The target was the penicillinase repressor of Anaerobutyricum hallii.

Target sequence: MNTKRLTNSEKQIMEVLWKSDVPLSSHDIILSSSDKTWKNSSVHLLLNSLLDKELIEVAGFEKRTKNYARVFKPTLSYVDYILTVLTKNSDKEKRAELLSKLIKQENDTELLKDIMMGIQNRLQQQ

Starting minibinder sequence: MSELLEFILNAPSKSSKELEELMKKILKKFEDDEELFQKEMNEIPEEFEEISKGGSEEEKEEFYDVYDSLYFYYDQLLAKKQ

Co-folded model of the target and the binder:
Amino acid sequence: MNTKRLTNSEKQIMEVLWKSDVPLSSHDIILSSSDKTWKNSSVHLLLNSLLDKELIEVAGFEKRTKNYARVFKPTLSYVDYILTVLTKNSDKEKRAELLSKLIKQENDTELLKDIMMGIQNRLQQQ
Amino acid sequence: MSELLEFILNAPSKSSKELEELMKKILKKFEDDEELFQKEMNEIPEEFEEISKGGSEEEKEEFYDVYDSLYFYYDQLLAKKQ
């Protein structure tokens, strides 16, 4: 299994894909990447690396004038990816620290009430 | 140089009809060996990067349009195999 850690260039591509509501071709990814650190010619190497890591998948093809282009989408949402990274091999103490810090920094009272109710419901389903 | 890489490099000289016919022929060799197809396709971007230093961005875009079309026609080939 390939590691799920992203290089900086891979992260930039994933950010473009996570922001998009539709699958994107390599050309679309280039056009959407205004301050990228990677060369346009490298996009296919980067996409192959992301395919190998199973963080993206081919979602179909887009017809061009003479040819067809693959279109790509993430396999995980941004939140699901971050959860995977933060919770991999984590013990109870690390999960408690993460949850505590997230709650401590949250300022939206209605969101906090929703979380409280979600926890209460989860505990009562025993 | 792989046969698929050489094919893509020669594609600019061919019409759309010629390309479709030739893609179907060359891809037939991989009909029963998807792993070999994928392995050869995975190696092409790195090989192309080495030989294309100094090429225009437009030429590189055309290369990768053909590259992606090989994936499209390979999927078509596999679908007919069912």
């Amino acid at each position: 299994m390939n590691t799920k850690r992203l290089t900086n260039s891979e992260k930039q591509i994933m950010e473009v894909l996570w922001k998009s509501d539709v699958p994107l071709s390599s050309h679309d990814i280039i056009l959407s990447s205004s301050d990228k650190t990677w060369k346009n010619s490298s996009v296919h190497l980067l996409l192959n690396s992301l395919l190998d890591k199973e963080l993206i998948e081919v979602a179909g093809f887009e017809k061009r004038t003479k040819n067809y282009a693959r279109v790509f989408k993430p396999t995980l949402s941004y939140v699901d990816y971050i959860l995977t990274v933060l919770t991999k091999n984590s013990d109870k103490e690390k999960r408690a620290e993460l949850l505590s810090k997230l709650i401590k920094q949250e300022n939206d009272t209605e969101l906090l009430k929703d979380i409280m109710m979600g926890i209460q419901n989860r505990l009562q389903q025993q | 140089m792989s046969e698929l890489l050489e094919f893509i490099l020669n594609a600019p000289s061919k019409s759309s009809k010629e390309l479709e016919e030739l893609m179907k022929k060359i891809l037939k060799k991989f009909e029963d060996d998807e792993e070999l197809f994928q392995k050869e396709m995975n190696e092409i971007p790195e090989e192309f990067e080495e030989i294309s230093k100094g090429g225009s961005e437009e030429e590189k875009e055309e290369f990768y349009d053909v590259y992606d079309s090989l994936y499209f026609y390979y999927d078509q080939l596999l679908a007919k195999k069912q």

All structures and effects on binding described here were computed, so they are plausible estimates and not measurements.

## Mutant 1

Once tryptophan was put in place of the binder's Ser16, serine in place of Tyr64 and glutamate in place of Tyr71, the predicted interaction was weaker than for the starting design, which served as the reference (the best design so far). On binder helix 4, Tyr64 had rested against target His44, and Tyr71 against target Phe61 and Arg70. Ser16, on helix 2, had only grazed target Lys66. The mutant could not be placed reliably on the target. Loss of the aromatic rings was a plausible cause, although no single mutation could be blamed.

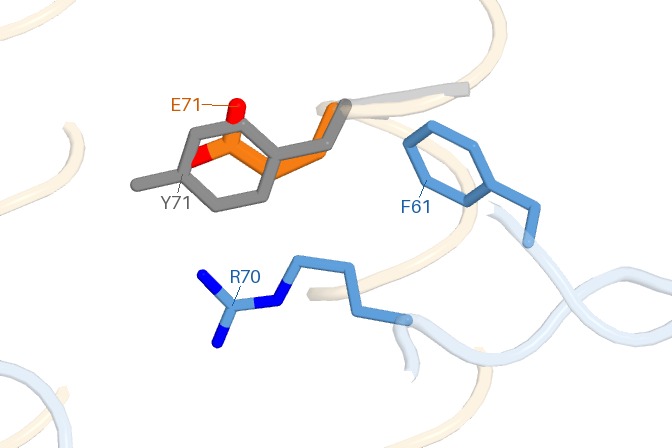
Glutamate (orange) in place of binder Tyr71 (gray), with target Phe61 and Arg70 in blue. These views use one predicted model apiece and draw its polar contacts as dashes; the discussion ignores those that don't recur across predictions.

## Mutant 2

For serine in place of Glu61 and valine in place of Tyr71, the model expected binding to fall. Position 61, also on helix 4, gave up only a marginal contact with target His27. Val71 still reached target Phe61 and Arg70, and binder Tyr67 now met Arg70 too. The small, branched valine may have covered this surface less well than tyrosine, or suited the helix less.

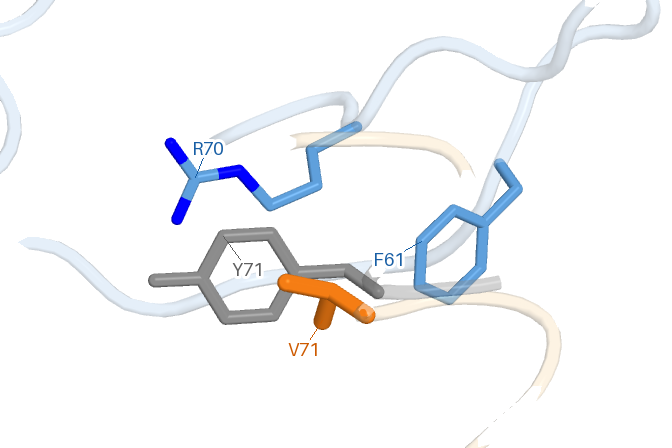
Valine in place of binder Tyr71, with target Phe61 and Arg70.

## Mutant 3

Serine in place of Asp65, with glutamate in place of Phe72, seemed in the prediction to be highly unfavorable to binding. In the reference, these helix 4 residues lay against the target, Asp65 at Asn67 and Phe72 at the rings of Phe61 and Tyr68. No dependable arrangement of the mutant complex emerged. A carboxylate would be costly to bury against aromatic rings, but the loss of Asp65 could also have contributed.

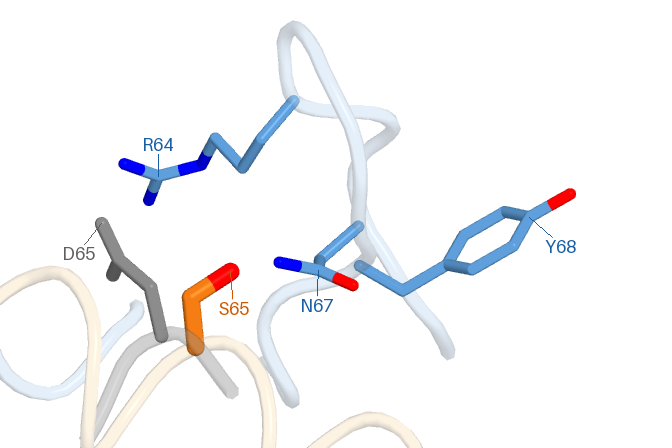
Serine in place of binder Asp65, with target Arg64, Asn67 and Tyr68.

## Mutant 4

The mutant with histidine in place of Asn42, lysine in place of Glu61 and serine in place of Asp68 was predicted to bind less tightly than the reference. Asp68, midway along helix 4, had touched target Ala69 and held target Arg70 through both a salt bridge and a hydrogen bond to its backbone. The short, neutral serine kept neither bond, which probably explained the decline. On helix 3, His42 met target Asn48 and hydrogen-bonded to target Asp52, while the binder's Lys61 found no lasting partner.

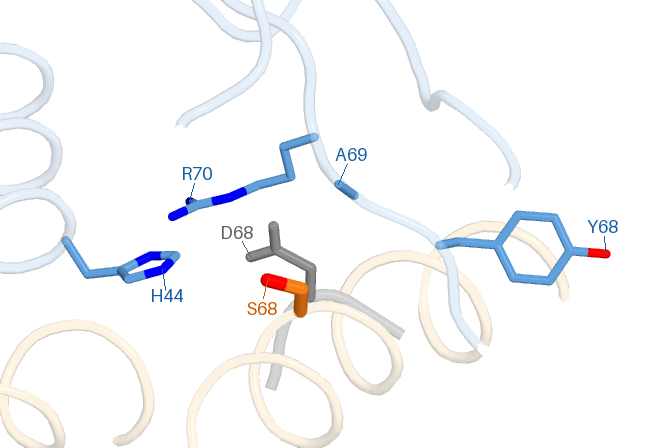
Serine in place of binder Asp68, with target His44, Tyr68, Ala69 and Arg70.

## Mutant 5

Once glutamate stood in place of Asn42 and leucine in place of Phe72, the modelled interaction was about as strong as before. Leucine kept the contacts with target Phe61 and Tyr68, suggesting that a nonaromatic hydrophobic group could serve there. Glu42 brought its negative charge close to that of target Asp52, and binder Ser69 lost its hydrogen bond to target Asn67. New contacts, from binder Glu49 to target Ser41 and binder Asp65 to target Arg64, may have compensated. The starting design remained the reference.

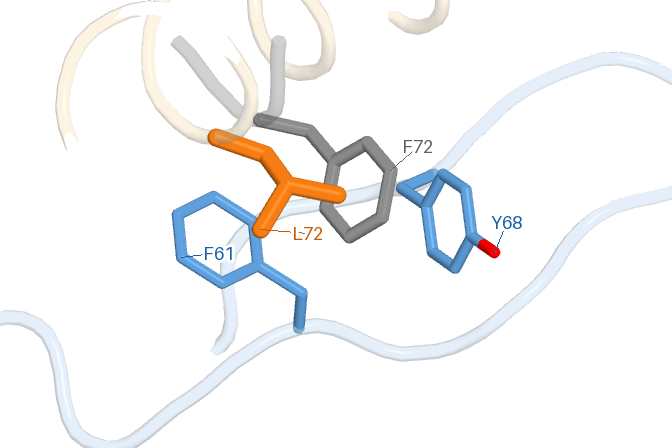
Leucine in place of binder Phe72, with target Phe61 and Tyr68.

## Mutant 6

For glutamine in place of Leu19 and proline in place of Glu34, the model expected binding to rise. The contacts did not explain this. Position 19, on helix 2, merely exchanged a faint contact with target Lys66 for one with Asn67, and position 34 had no regular partner before or after. Proline often suits the beginning of a helix and might have steadied helix 3. Both mutations were carried forward in the new reference.

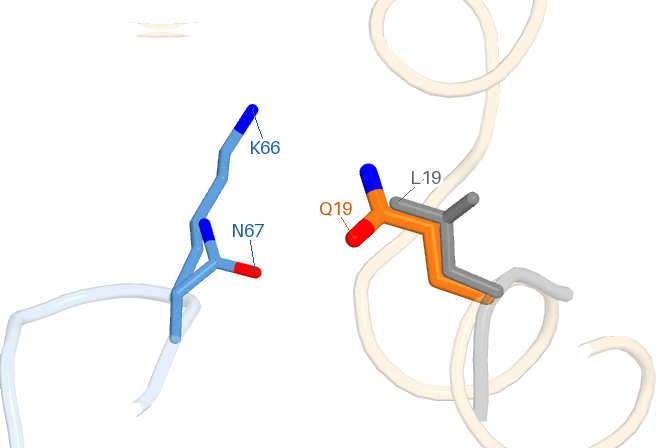
Glutamine in place of binder Leu19, with target Lys66 and Asn67.

## Mutant 7

Glutamine in place of Tyr67 and leucine in place of Phe72, introduced into this reference, appeared unfavorable to predicted binding. Gln67 still met target His44, and Leu72 still met target Phe61 and Tyr68. Their neighbors on helix 4 fared differently: Asp68 lost its hydrogen bond to the backbone of target Arg70, and Asp65 parted from target Asn67, although contacts formed elsewhere. Since Leu72 had been tolerated in mutant 5, suspicion fell on Gln67 or on the combination.

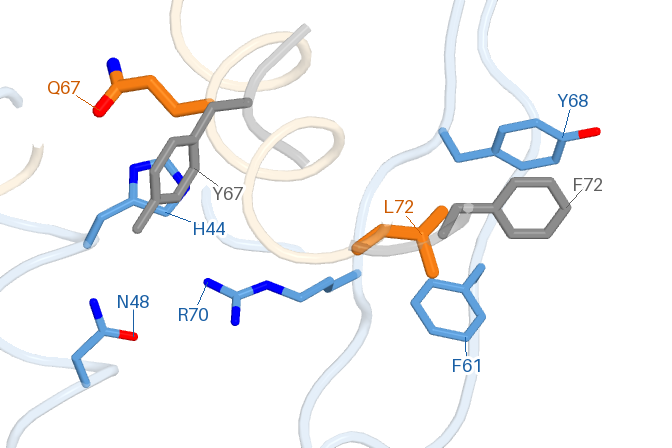
Leucine in place of binder Phe72 and glutamine in place of Tyr67, with target His44, Asn48, Phe61, Tyr68 and Arg70.

## Mutant 8

With glutamate in place of Asp68 and glutamine in place of Tyr71, the binder was predicted to hold the target less tightly than the reference did. Glu68 retained the bonds to target Arg70 and added a hydrogen bond to target His44. Gln71 touched target Arg70 but not Phe61, and binder Ser69 lost its hydrogen bond to the backbone of target Tyr68. Removal of the Tyr71 ring, shared with mutants 1 and 2, seemed the likelier cause.

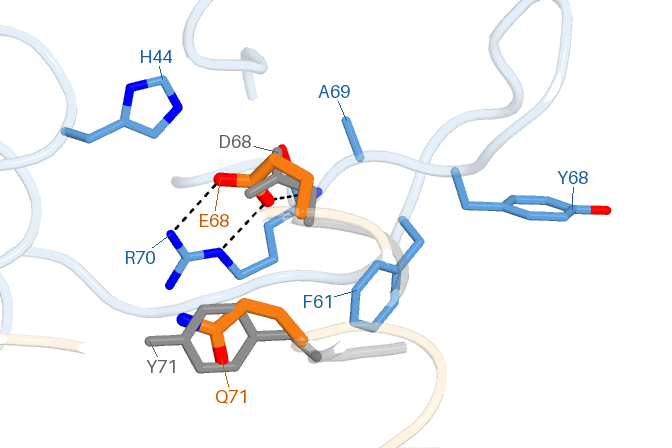
Glutamate in place of binder Asp68 and glutamine in place of Tyr71, with target His44, Phe61, Tyr68, Ala69 and Arg70.

## Mutant 9

Once glutamate was put in place of Lys14, alanine in place of Ser16 and glutamate in place of Asp68, the predicted interaction was strengthened. Longer than aspartate by a methylene group, Glu68 again hydrogen-bonded to target His44 while keeping the salt bridge and backbone hydrogen bond with target Arg70. Binder Asn42 also gained a backbone hydrogen bond with target Asn48, whereas Tyr71 lost touch with target Phe61. Neither Glu14, in a loop, nor Ala16 engaged the target consistently, so the reach of Glu68 offered the simplest explanation, though it was not tested alone. All three mutations entered the reference.

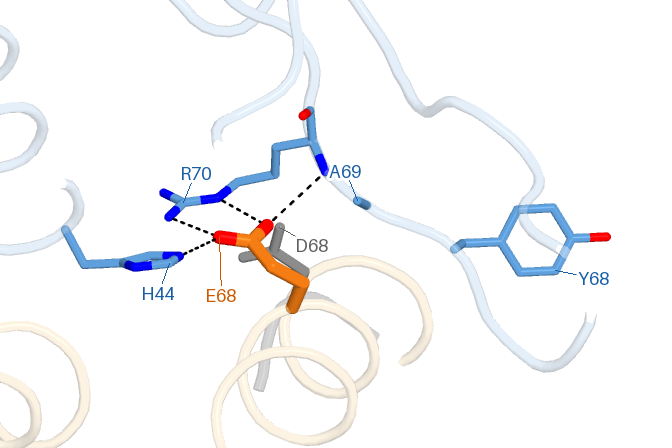
Glutamate in place of binder Asp68, with target His44, Tyr68, Ala69 and Arg70.

## Mutant 10

For serine in place of Asn42 and alanine in place of Glu61, the model expected binding to hold. Ser42 kept the hydrogen bond with target Asn48, as befitted a bond made through the backbone. Ala61 gave up a salt bridge that Glu61 had formed with target Arg64 in this reference. Either that bridge was worth little, or new contacts with target Leu45 and Ser41 made up for it. Neither mutation was kept.

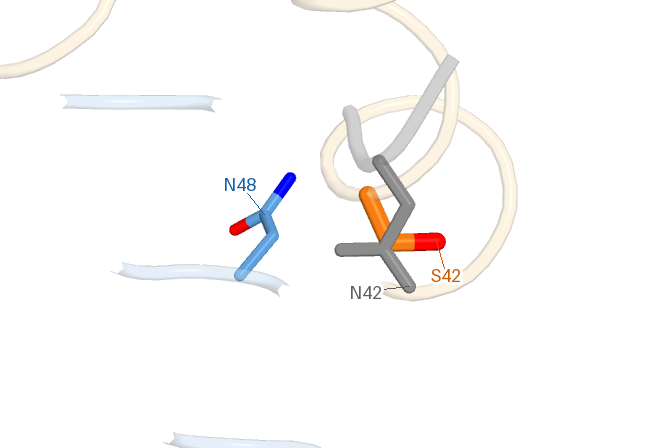
Serine in place of binder Asn42, with target Asn48.

## Mutant 11

Tyrosine in place of Phe72 seemed inconsequential for predicted binding. The new ring lay against target Phe61 and Tyr68 just as the old one had, and its hydroxyl gained no hydrogen bond to the target. The site apparently had room for the polar group but no use for it, and the reference kept phenylalanine.

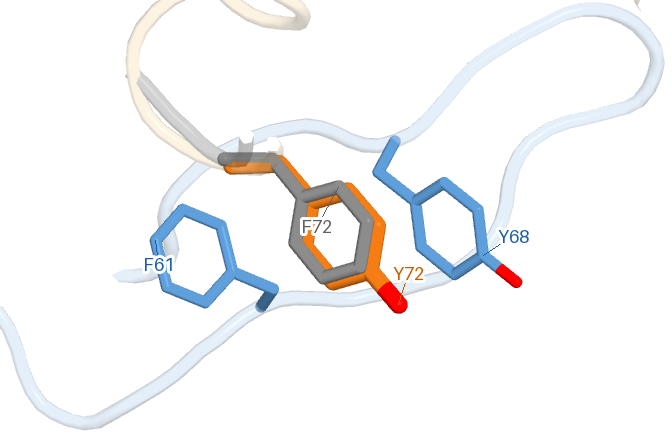
Tyrosine in place of binder Phe72, with target Phe61 and Tyr68.

## Mutant 12

The mutant with histidine in place of Asn42 was predicted to bind more tightly than the reference. His42 preserved the backbone hydrogen bond with target Asn48, settled against both Asn48 and Asp52, and hydrogen-bonded to the latter. An imidazole offers a flat surface and a hydrogen bond donor, which probably suited this acidic spot on the target helix. The gain came despite loss of the salt bridge from binder Glu61 to target Arg64, and it suggested that the other mutations in mutant 4 had masked a useful change. His42 was carried forward.

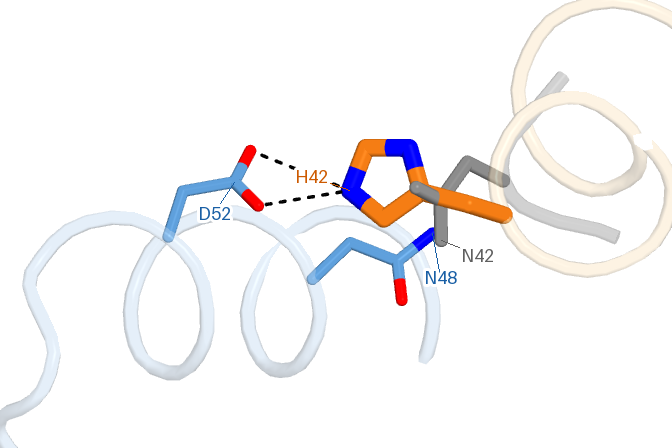
Histidine in place of binder Asn42, with target Asn48 and Asp52.

## Mutant 13

Once alanine stood in place of Pro12 and phenylalanine in place of Tyr64, the computed interaction was preserved at about the reference level. Position 12, in a loop, made no persistent contact with the target in either form. Phe64 leaned on target His44 as tyrosine had, implying that this contact depended on the ring and not on the hydroxyl. The reference was unchanged.

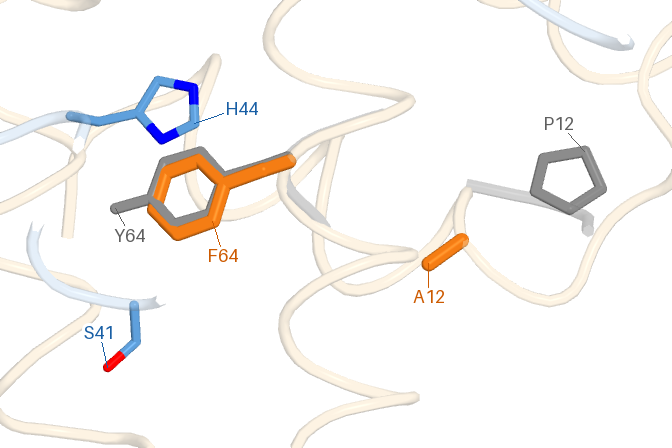
Phenylalanine in place of binder Tyr64 and alanine in place of Pro12, with target Ser41 and His44.

## Mutant 14

For phenylalanine in place of Tyr64 and tyrosine in place of Phe72, the model expected binding to stay about level. Phe64 remained against target His44, and Tyr72 against target Phe61 and Tyr68. In agreement with mutants 11 and 13, either aromatic residue appeared adequate at either site. The pair was not adopted.

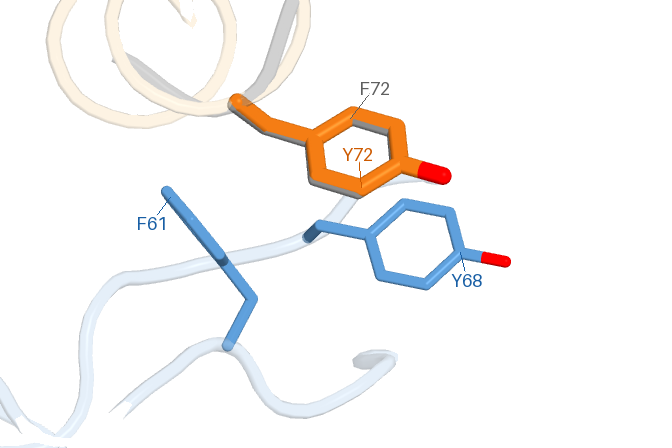
Tyrosine in place of binder Phe72, shown with target Phe61 and Tyr68.

## Mutant 15

Leucine in place of Glu49, lysine in place of Gln76 and arginine in place of Lys81 together seemed to make little difference to modelled binding. Glu49, on helix 3, had formed a salt bridge with target Lys39, whereas leucine only brushed target Leu45. Positions 76 and 81, toward the end of helix 4, stayed out of the interface. The bridge was apparently dispensable, as ion pairs often are when water competes for them. None of the mutations was retained.

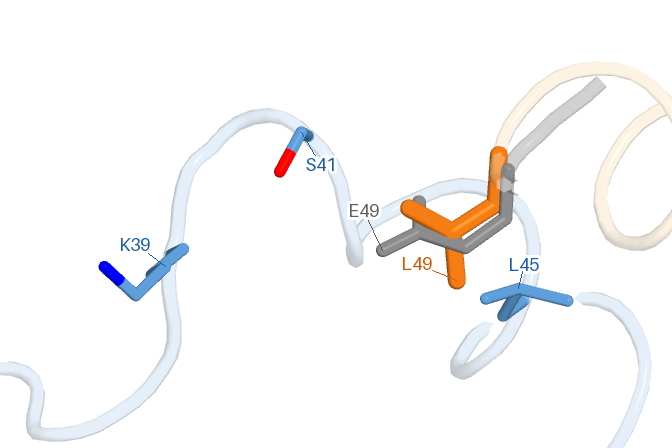
Leucine in place of binder Glu49, with target Lys39, Ser41 and Leu45.

## Mutant 16

With threonine in place of Ser69, the design was predicted to bind about as tightly as the reference. Ser69, on helix 4, by now only skimmed target Asn67 and Tyr68. Thr69 hydrogen-bonded to the backbone of target Tyr68 through both its side chain and its main chain, but binder Asp65 lost a backbone hydrogen bond with target Asn67. Gain and loss may have cancelled, and serine stayed.

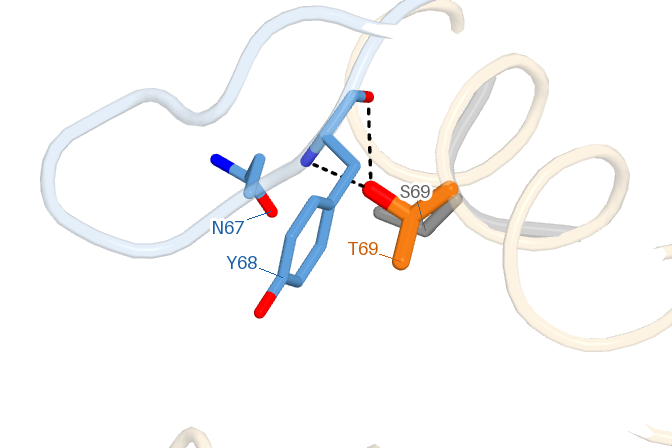
Threonine in place of binder Ser69, with target Asn67 and Tyr68.

## Mutant 17

Once tyrosine was put in place of Ser69 and leucine in place of Asp75, the predicted interaction was severely undermined. The binder sat differently on the target, with Tyr69 against target Phe61 and Arg70, and Leu75 lacked the contact that Asp75 had made with that phenylalanine. Since serine and threonine both fitted at position 69, the bulky ring may have forced helix 4 out of its former place, although Leu75 could have shared the responsibility. Both mutations were discarded.

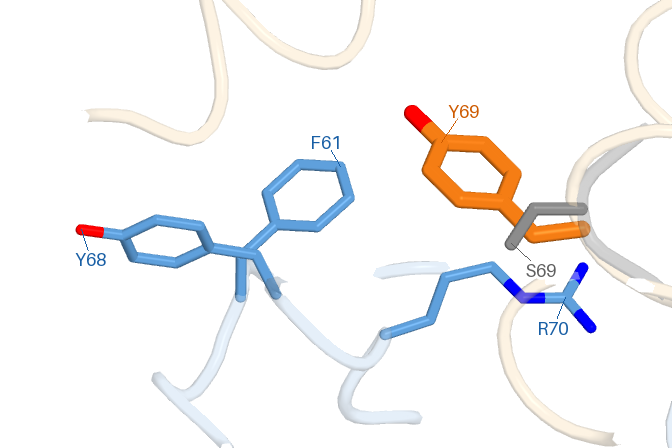
Tyrosine in place of binder Ser69, with the old binder laid onto the new pose and target Phe61, Tyr68 and Arg70 drawn.

## The final design and its lessons

The best design was mutant 12, which was predicted to bind far better than the starting design. It carried Gln19 and Pro34 from mutant 6, Glu14, Ala16 and Glu68 from mutant 9, and its own His42, and its interface was modelled with confidence.

Final sequence: MSELLEFILNAPSESAKEQEELMKKILKKFEDDPELFQKEMHEIPEEFEEISKGGSEEEKEEFYDVYESLYFYYDQLLAKKQ

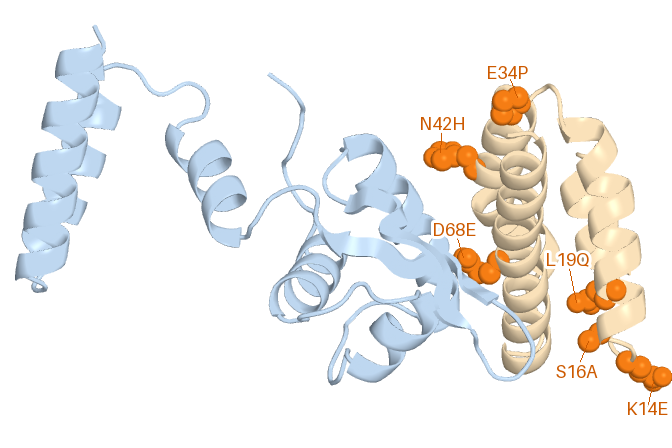
The final complex, with the target in pale blue, the binder in pale orange and the side chains that differ from the start as orange spheres.

The predictions favored a binder whose helix 4 presented a carboxylate surrounded by aromatic rings. At position 68, an acidic residue engaged both the side chain and the backbone of target Arg70, and glutamate also reached target His44. Around it, the favored residues were tyrosine or phenylalanine at 64 and tyrosine at 67, both against target His44, and tyrosine at 71 against target Arg70. Position 72 called for a hydrophobic group against target Phe61 and Tyr68, most dependably phenylalanine or tyrosine. On helix 3, Pro45 lay against target His44 and Leu45 but was never varied, while histidine at 42, facing target Asn48 and Asp52, gave the only predicted gain traced to a single mutation.

The salt bridges from binder positions 49 and 61 appeared optional. The changes to avoid were serine at 68, loss of the ring at 71 and possibly at 64 or 67, a negative charge at 72, and a bulky residue at 69. Each of these warnings rested on mutants with several changes, and the two largest predicted losses also involved removing Asp65 or Asp75, so the cautious reading favored keeping those binder aspartates as well.